# Antibody mutations against a molybdopterin synthase subunit

The surface this antibody covers takes in the target's N-terminal strand, one face of a helix, and a patch where a short helix and loop lie near another strand. The target is the catalytic subunit of molybdopterin synthase from Fulvivirga, and the binder is an Fv. All structures and binding effects here are predictions from modelled interfaces, not measurements.

Target: MIKITELPLSPEDVMSTVYDNDAGAVNVYVGTAKVYNQDKKVVRLEYEVDIDQAIEVIEKIIEEMKDKWPVHHVTIHHRSGVLTLGEVEVVIAVSAIEAKESFAACEYAVEALRKADVIKKNEIYAEGEELHK

Starting Fv: VH: EVQLVESGPSLVKPSQTLSLTCSVTGDSITRGYWNWIRKFPGNKLEFMGYIRYSGRTYYKPSLKSRISITRDTSKNQYFLQLNSVTAEDTATYYCARTGAINGILSHAMDYWGQGTSVTVSS VL: DIQMTQTTSSLSASLGDGITISCRASQDFTKGVNWYQQKPDGTVKLLIYYDDLLASGVPSRFSGSGSGTDYSLTISNLEQEDIATYFCQQSRDLPFTFGGGTKLEIK

Predicted structure:
């Protein structure tokens, strides 16, 4: 299950989609929008995405996860459009027979999604792009 | 607009192979999932399997020994072969797409062909 | 396999009425029920996906609801074009499975 949406994400909803009577473990990763580093305040995040391309890439990541580990269900929801700080940017939920596989698969998905860079994140700073000058 | 059109024989003899073609326009079969479904007399629908963007397939276990789903990406077509047919394989056969709908990939089948009726009879 | 059961095989209703078609899953799960309309000419359309989301171009008089094992499709303000057979389907677990269908007739 894959969802890319401009609407707020619900980690609880995502987690509920991966329950399975045969699953012994569920792992959930919740990525949230950071406020800033020490020198720059992030006012908002803007995500640019080709939805069809992003879904194709995420689906390939899920396929790789299922090839590497005996996972039951994988759901990935990602925000698009405009986020305010502290909002949830991504939720990844994985169910598996054993806890070890759910941890490994979930970590793989986090790293693979970051490397794929199919959803472009733009941080908007107070007073424009050169606040830290 | 995405369109799917099934084609193939309407009559197949028992023990022969049923071969059907789905011709797709308005989308590339190198994206999403491309399904085969059949409807038996009496309105029972059965999901048979799919071929996905990577060329990998899934087959319903009860059919796995007899079914093959393949594609020709240059023609934007995908195919069903069902071996060793019997009268129980008499059905209307549909091809259908699974794609993202409003940014959601939930495996719902959003476009279907009109179906092609196949009778298995001597 | 998850079995989907539509206990009502046919319904009759009048134009302008509302109806509800029920579908029950053999296992408790969340998110993954879809609804299809098959017209008498054989054409099939997706109406509702992911339990309650309206497919593109589908009138808002169609709605889906449910959780756990119990799911339903509601059609309000019935029109002549709604004469069809309606199928629920689960797409959460492979193999995907369909309900037996509910045929709607307009008096």
């Amino acid at each position: 299950m894959i969802k890319i949406t401009e609407l707020p994400l619900s980690p609880e909803d995502v987690m509920s989609t991966v329950y399975d009577n045969d699953a012994g473990a569920v792992n959930v990763y919740v990525g949230t929008a950071k406020v800033y580093n020490q020198d720059k305040k992030v006012v908002r995040l803007e995500y640019e995405v080709d939805i069809d391309q992003a879904i194709e890439v995420i689906e390939k990541i899920i396929e790789e996860m299922k090839d590497k580990w005996p996972v039951h269900h994988v759901t990935i929801h990602h925000r698009s459009g405009v986020l305010t700080l502290g909002e949830v940017e991504v939720v990844i939920a994985v169910s598996a027979i054993e806890a070890k596989e759910s941890f490994a698969a979930c970590e793989y998905a986090v790293e693979a999604l970051r490397k794929a860079d199919v959803i472009k994140k733009n941080e908007i700073y107070a007073e424009g792009e050169e606040l830290h000058k | 607009e995405v369109q799917l059109v099934e084609s193939g024989p309407s009559l197949v003899k028992p023990s022969q192979t049923l071969s059907l073609t789905c011709s797709v326009t308005g989308d590339s079969i190198t994206r999403g999932y491309w399904n085969w479904i059949r409807k038996f007399p009496g309105n029972k629908l059965e999901f048979m399997g799919y071929i996905r963007y990577s060329g990998r397939t899934y087959y319903k276990p009860s059919l796995k020994s007899r079914i093959s789903i393949t594609r020709d990406t240059s023609k934007n077509q995908y195919f069903l072969q069902l071996n060793s047919v019997t009268a129980e394989d008499t059905a209307t056969y549909y091809c259908a797409r699974t794609g993202a709908i409003n940014g959601i990939l939930s495996h719902a089948m959003d476009y279907w062909g009109q179906g092609t009726s196949v009778t298995v009879s001597s | 396999d998850i079995q989907m059961t539509q206990t009502t095989s046919s319904l009759s209703a009048s134009l302008g009425d509302g109806i509800t078609i029920s579908c029950r899953a053999s296992q408790d799960f969340t998110k993954g029920v879809n609804w299809y309309q098959q017209k008498p000419d054989g054409t099939v359309k997706l109406l509702i996906y992911y339990d309650d989301l309206l497919a593109s171009g589908v009138p808002s008089r169609f709605s889906g609801s449910g959780s756990g094992t119990d799911y339903s499709l509601t059609i309000s303000n019935l029109e002549q074009e709604d004469i069809a057979t309606y199928f629920c389907q689960q797409s959460r677990d492979l193999p995907f499975t369909f309900g037996g269908g509910t045929k709607l007739e307009i008096k």

Numbering is sequential along each chain. Antibody residues are marked heavy or light, and all others belong to the target. Each candidate is built on and compared with the baseline, the best design so far.

## Heavy Y53F and light T30S

Heavy Tyr53 packs against Glu59 and Lys60 and hydrogen-bonds to Glu63 and the Lys60 backbone, while light Thr30 grazes Ser16 and Thr17. What happens when both are trimmed?

Computed binding goes up, and both mutations enter the baseline. Heavy Phe53 rests on Glu59, Lys60 and Glu63, and light Ser30 hydrogen-bonds to Ser16. Heavy Ser54 gains a hydrogen bond to Glu63, while heavy Tyr33 loses its bond and packing with Glu59. This candidate cannot separate the two mutations' contributions.

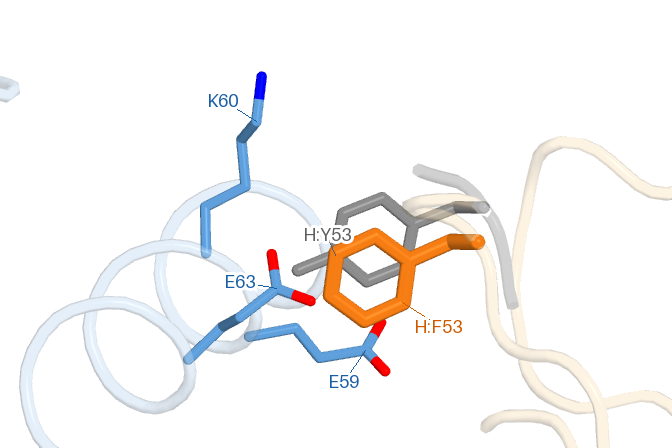
Heavy Y53F, with the old side chain gray, the new one orange, and target Glu59, Lys60 and Glu63 blue. Dashes in these pictures mark polar contacts in a single prediction; the text counts only contacts that most of the models share.

## Heavy I104E and L105W

In CDR-H3, heavy Ile104 lies against Lys3. Heavy Leu105 makes a backbone hydrogen bond with Ile2 and nestles among Ile2, Ile55 and Glu59. How do glutamate and tryptophan compare?

The predicted effect is strongly negative. No reliable pose emerges. Lost nonpolar packing or crowding by the indole could be responsible.

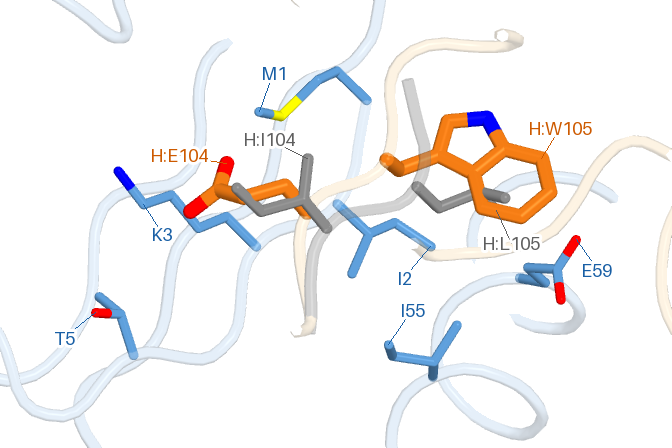
Heavy I104E and L105W overlaid on the baseline pose, near Ile2, Lys3, Ile55 and Glu59.

## Heavy S54L

Heavy Ser54 hydrogen-bonds to Glu63. What does leucine do here?

It is predicted to destabilize the complex greatly. Leucine finds no lasting contact, and light Asp93 loses its hydrogen bond to His73, although heavy Tyr33 regains one to Glu59. A small hydrogen-bond donor probably suits the carboxylate better than a hydrocarbon does.

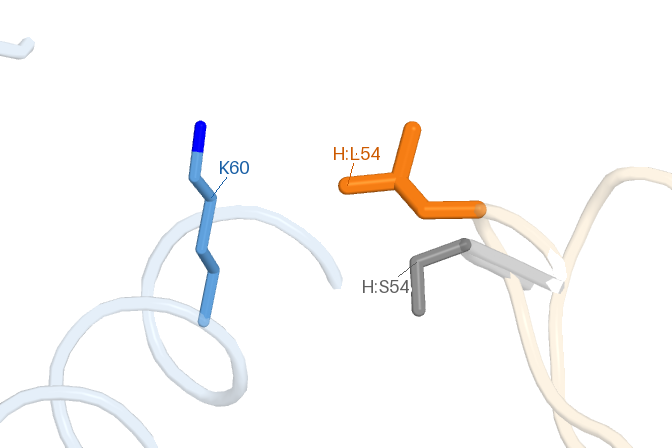
Heavy S54L near Lys60, with the old binder overlaid on the new pose.

## Heavy R56K

Heavy Arg56 leans on Glu63 and forms a salt bridge with Asp67. Does the kind of positive side chain matter?

Lysine comes out ahead in the prediction and joins the baseline. It keeps both interactions, so the contacts do not explain the gain.

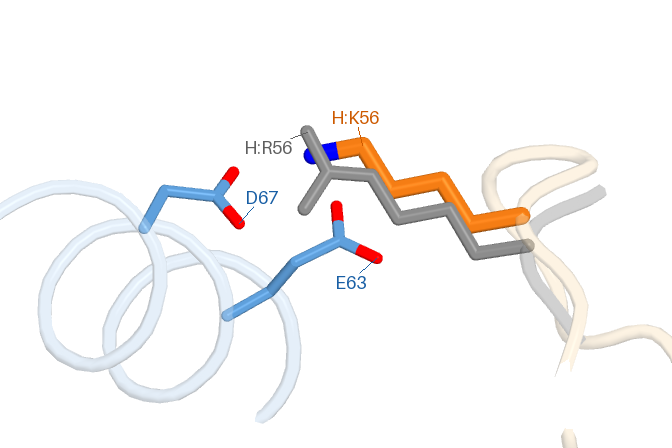
Heavy R56K beside Glu63 and Asp67.

## Heavy A100G

The methyl group of heavy Ala100 touches Ile55. What follows from removing it?

Computed binding goes down sharply, and the antibody cannot be placed with confidence. Glycine likely both removes a hydrophobic contact and loosens CDR-H3.

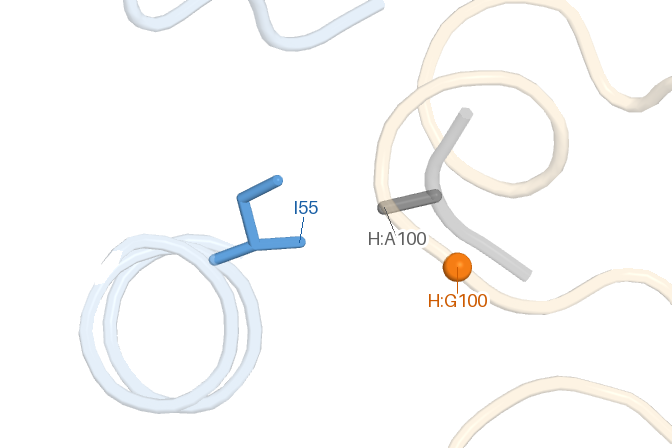
Heavy A100G overlaid on the baseline pose, beside Ile55.

## Heavy Y33E

Heavy Tyr33 now only brushes Glu59. How does glutamate fare in its place?

The predicted effect is positive, so the mutation is kept. Heavy Glu33 has no steady target contact, but heavy Arg52 gains a salt bridge with Glu59. The benefit may be indirect, with the replacement freeing or orienting that arginine.

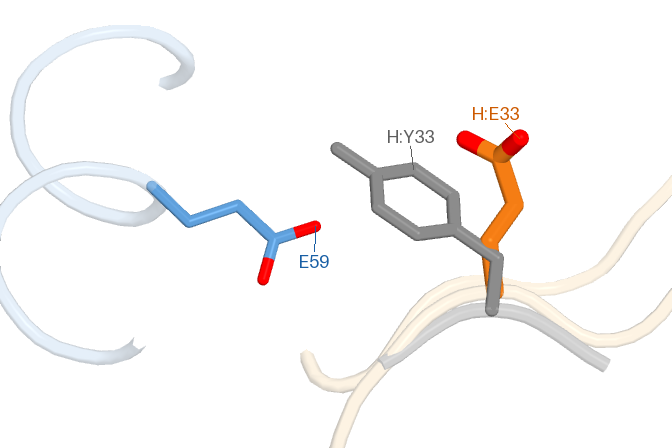
Heavy Y33E near Glu59.

## Light R92F

Light Arg92 hydrogen-bonds to the backbone of Thr17 and Tyr19 and to His73, against which it also packs. What changes with phenylalanine?

Computed binding stays about level, and the baseline stands. The ring keeps the His73 packing, while light Ser30 picks up packing and a backbone hydrogen bond at Thr17. Packing may be enough to offset the arginine's lost bonds.

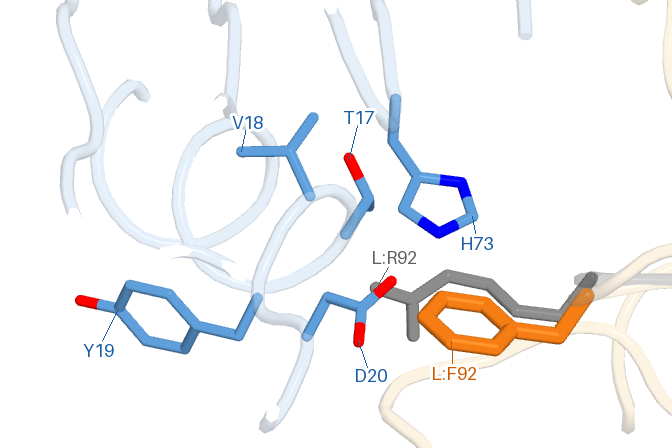
Light R92F near Thr17, Tyr19, Asp20 and His73.

## Light V33F

Light Val33 makes no regular contact with the target. What does a larger side chain do?

The predicted effect is roughly neutral, so valine stays. Phenylalanine does not reach the target either. Light Tyr50 trades Met1 packing for a hydrogen bond to His77, and light Lys31 and Arg92 now touch Met1, apparently an even exchange.

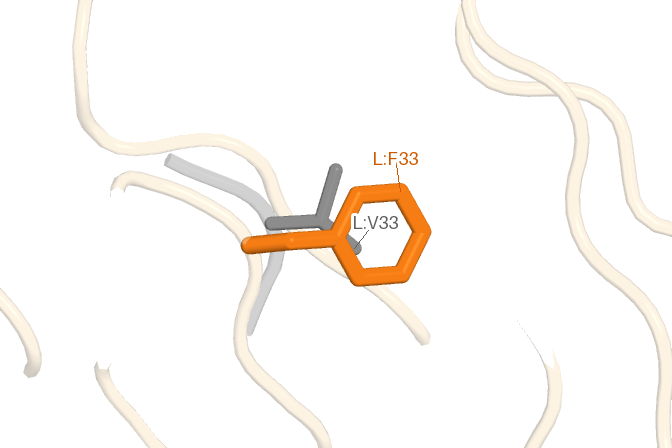
Light V33F, with no target residue close enough to draw.

## Heavy T57I and light R92F

Heavy Thr57 has no steady partner on the target, while light Arg92 engages Thr17, Tyr19 and His73. How does this pair of nonpolar replacements perform?

The candidate about ties in the prediction and is not adopted. Heavy Ile57 also lacks contacts, and light Phe92 again rests on His73. Since light R92F alone is neutral, heavy T57I seems to add little.

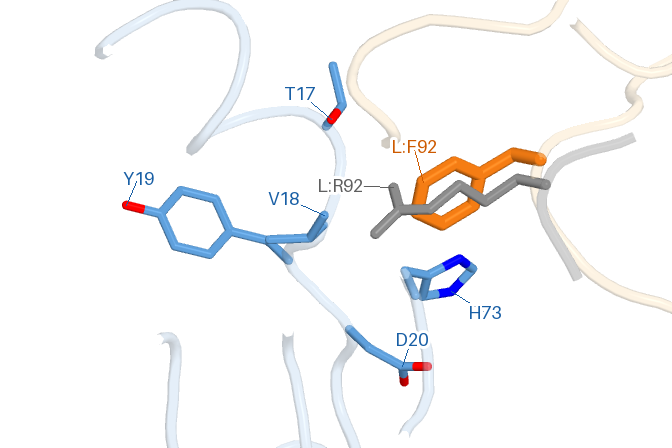
Light R92F, from the double mutant, near Thr17, Tyr19 and His73.

## Heavy R31K and F53H

Heavy Arg31 packs and forms a salt bridge with Glu56, and heavy Phe53 covers Glu59, Lys60 and Glu63. What do lysine and histidine bring?

Together they come out behind in the prediction. Heavy Lys31 touches Glu56 without the salt bridge, and heavy His53 exchanges broad packing for a hydrogen bond to Glu59. Heavy Lys56 also slips off Glu63, and heavy Glu33 sits near the like-charged Glu59. Either mutation could be at fault.

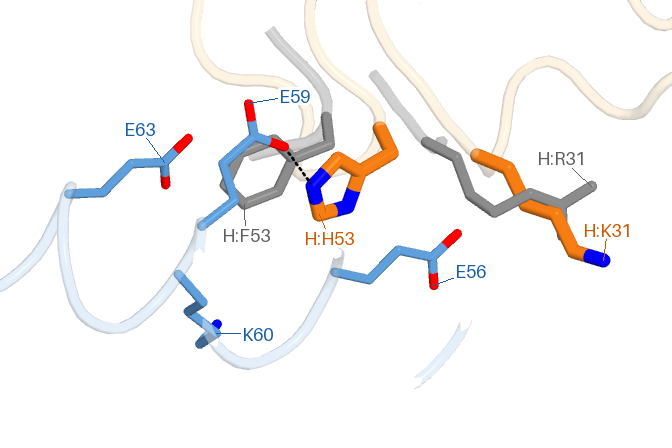
Heavy R31K and F53H beside Glu56, Glu59, Lys60 and Glu63.

## Light R92D

Light Arg92 spans Thr17, Tyr19 and His73. What if its charge is reversed?

Computed binding goes down steeply. Aspartate holds no steady contact, and the pose shifts. Because phenylalanine is tolerated, losing the positive charge is unlikely to be the whole cause. Aspartate is probably too short to cover His73, and it adds negative charge near Asp20 and light Asp93.

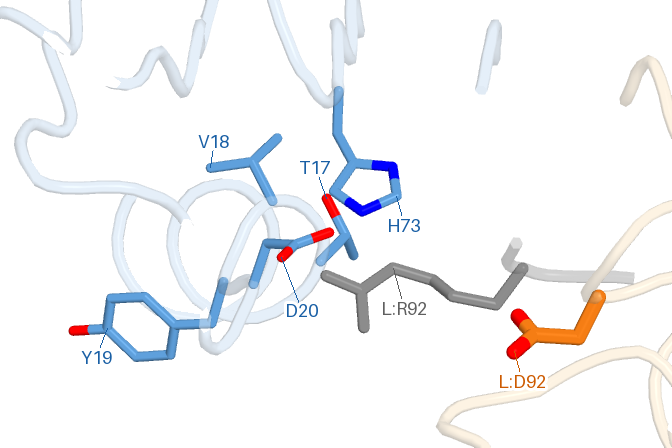
Light R92D near Thr17, Tyr19, Asp20 and His73.

## Heavy F53Y and L105F

Heavy Phe53 lies across Glu59, Lys60 and Glu63, and heavy Leu105 contacts Ile2, Ile55 and Glu59. How do tyrosine and phenylalanine compare?

The pair is predicted to destabilize the complex. Heavy Tyr53 hydrogen-bonds to the Lys60 backbone but leaves Glu63. Heavy Phe105 keeps its backbone bond to Ile2 but no longer packs against it. Either loss of packing may contribute.

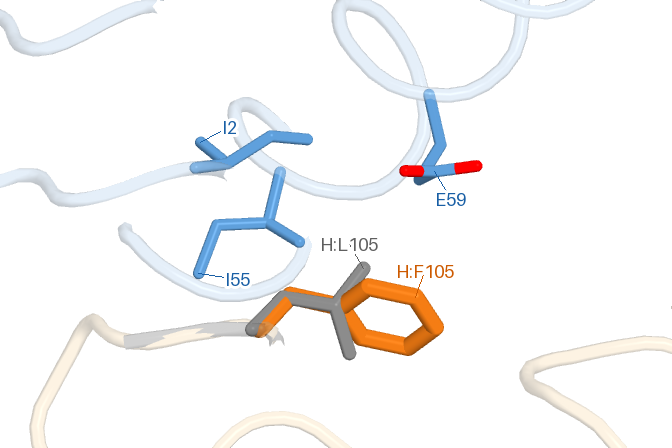
Heavy L105F among Ile2, Ile55 and Glu59.

## Heavy G103S and light R92F

Heavy Gly103 shares a backbone hydrogen bond with Ile4, and light Arg92 binds Thr17, Tyr19 and His73. What results from changing both?

The candidate comes out far behind in the prediction, without a dependable pose. Light R92F alone is neutral, so suspicion falls on the serine. Glycine may permit a backbone shape or close approach that strand pairing requires.

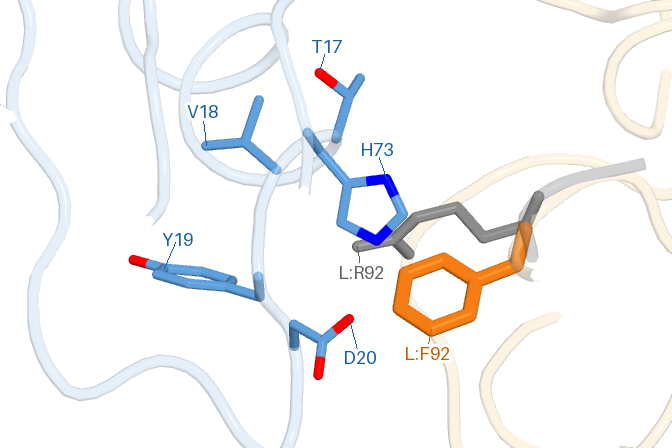
Light R92F overlaid on the baseline pose, near Thr17, Tyr19 and His73.

## Heavy I104P

Heavy Ile104 packs against Lys3, between the two residues whose backbones bond to the target strand. What does proline do there?

The predicted effect is large and negative, and the binding pose becomes uncertain. Proline restricts the backbone and lacks an amide hydrogen, so it plausibly distorts this segment while giving up the isoleucine's packing.

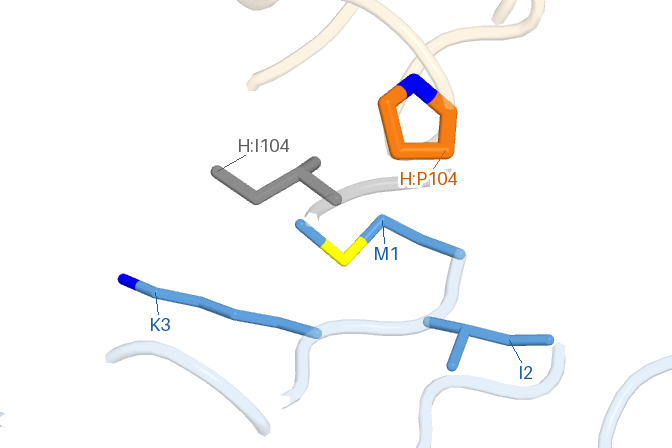
Heavy I104P overlaid on the baseline pose, beside Met1, Ile2 and Lys3.

## Light S30R

In the current baseline, light Ser30 only skims Ser16 and Thr17. Does arginine's reach make a difference?

Computed binding barely moves, and serine is retained. Arginine extends to Tyr19, but this peripheral contact seems worth little.

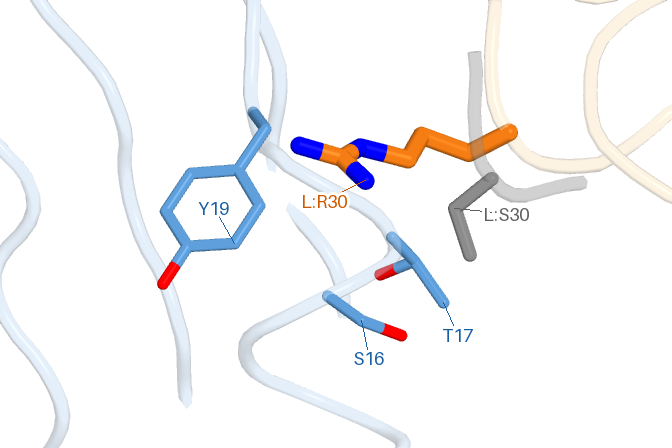
Light S30R near Ser16, Thr17 and Tyr19.

## Heavy G32E

Heavy Gly32 makes only glancing contact with Glu59. How does glutamate fare here?

Computed binding goes down. The new carboxylate lands close to Glu59 and probably repels it, whereas the neighboring heavy Glu33 makes no steady target contact in the baseline.

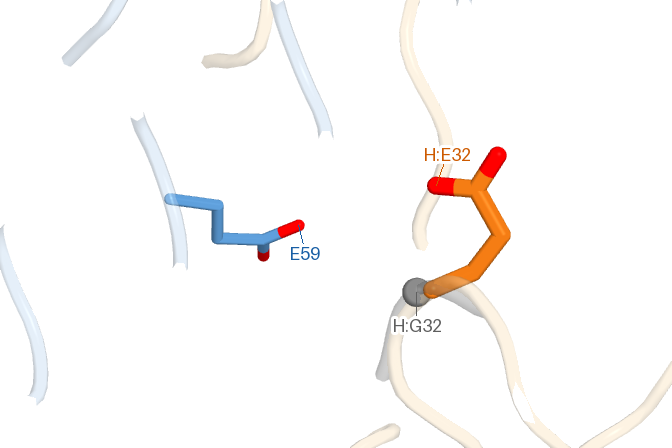
Heavy G32E beside Glu59.

## Heavy F53Y

Heavy Phe53 rests on Glu59, Lys60 and Glu63. What does restoring the hydroxyl do on its own?

Tyrosine comes out behind in the prediction. It keeps the packing and adds a hydrogen bond to Glu63, which may not repay the cost of taking the hydroxyl out of water. This supports a role for phenylalanine in the first gain and leaves the effect of heavy L105F unresolved.

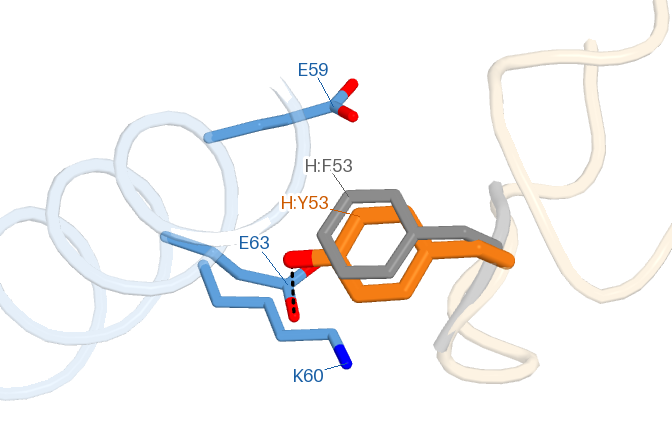
Heavy F53Y beside Glu59, Lys60 and Glu63.

## The resulting design

The best design carries heavy Y33E, Y53F and R56K with light T30S. It comes out far ahead of the start in the prediction, with a confidently modelled interface.

Final Fv: VH: EVQLVESGPSLVKPSQTLSLTCSVTGDSITRGEWNWIRKFPGNKLEFMGYIRFSGKTYYKPSLKSRISITRDTSKNQYFLQLNSVTAEDTATYYCARTGAINGILSHAMDYWGQGTSVTVSS VL: DIQMTQTTSSLSASLGDGITISCRASQDFSKGVNWYQQKPDGTVKLLIYYDDLLASGVPSRFSGSGSGTDYSLTISNLEQEDIATYFCQQSRDLPFTFGGGTKLEIK

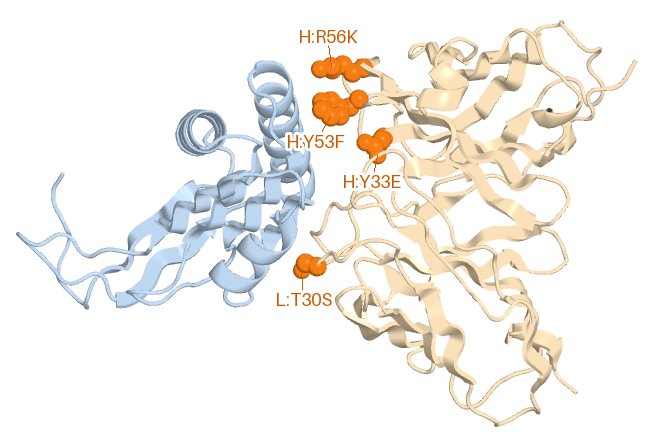
The final complex, with the target pale blue, the binder pale orange and the mutated side chains as orange spheres.

## What this target wants

Along the N-terminal strand, the predictions favor an intact CDR-H3. Heavy Gly103 and Leu105 pair with the backbone of Ile4 and Ile2, heavy Ile104 covers Lys3, and heavy Ala100 and Leu105 pack against Ile55 on the helix. Every candidate that alters these positions does worse, though several carry a second mutation.

On the acidic helix face, they favor positive side chains: heavy Arg31 for Glu56, heavy Arg52 for Glu59 and Glu63, and heavy Lys56 for Asp67. Heavy position 53 prefers a plain aromatic ring and heavy 54 a small hydrogen-bond donor, while heavy Glu33 seems to help indirectly. Light position 92 needs a large side chain against His73, either arginine or phenylalanine. The changes tried at light 33 and heavy 57 matter little.

The predictions argue against glycine at heavy 100, proline at heavy 104, leucine at heavy 54, and acids at heavy 32 or light 92, where the target already carries negative charge.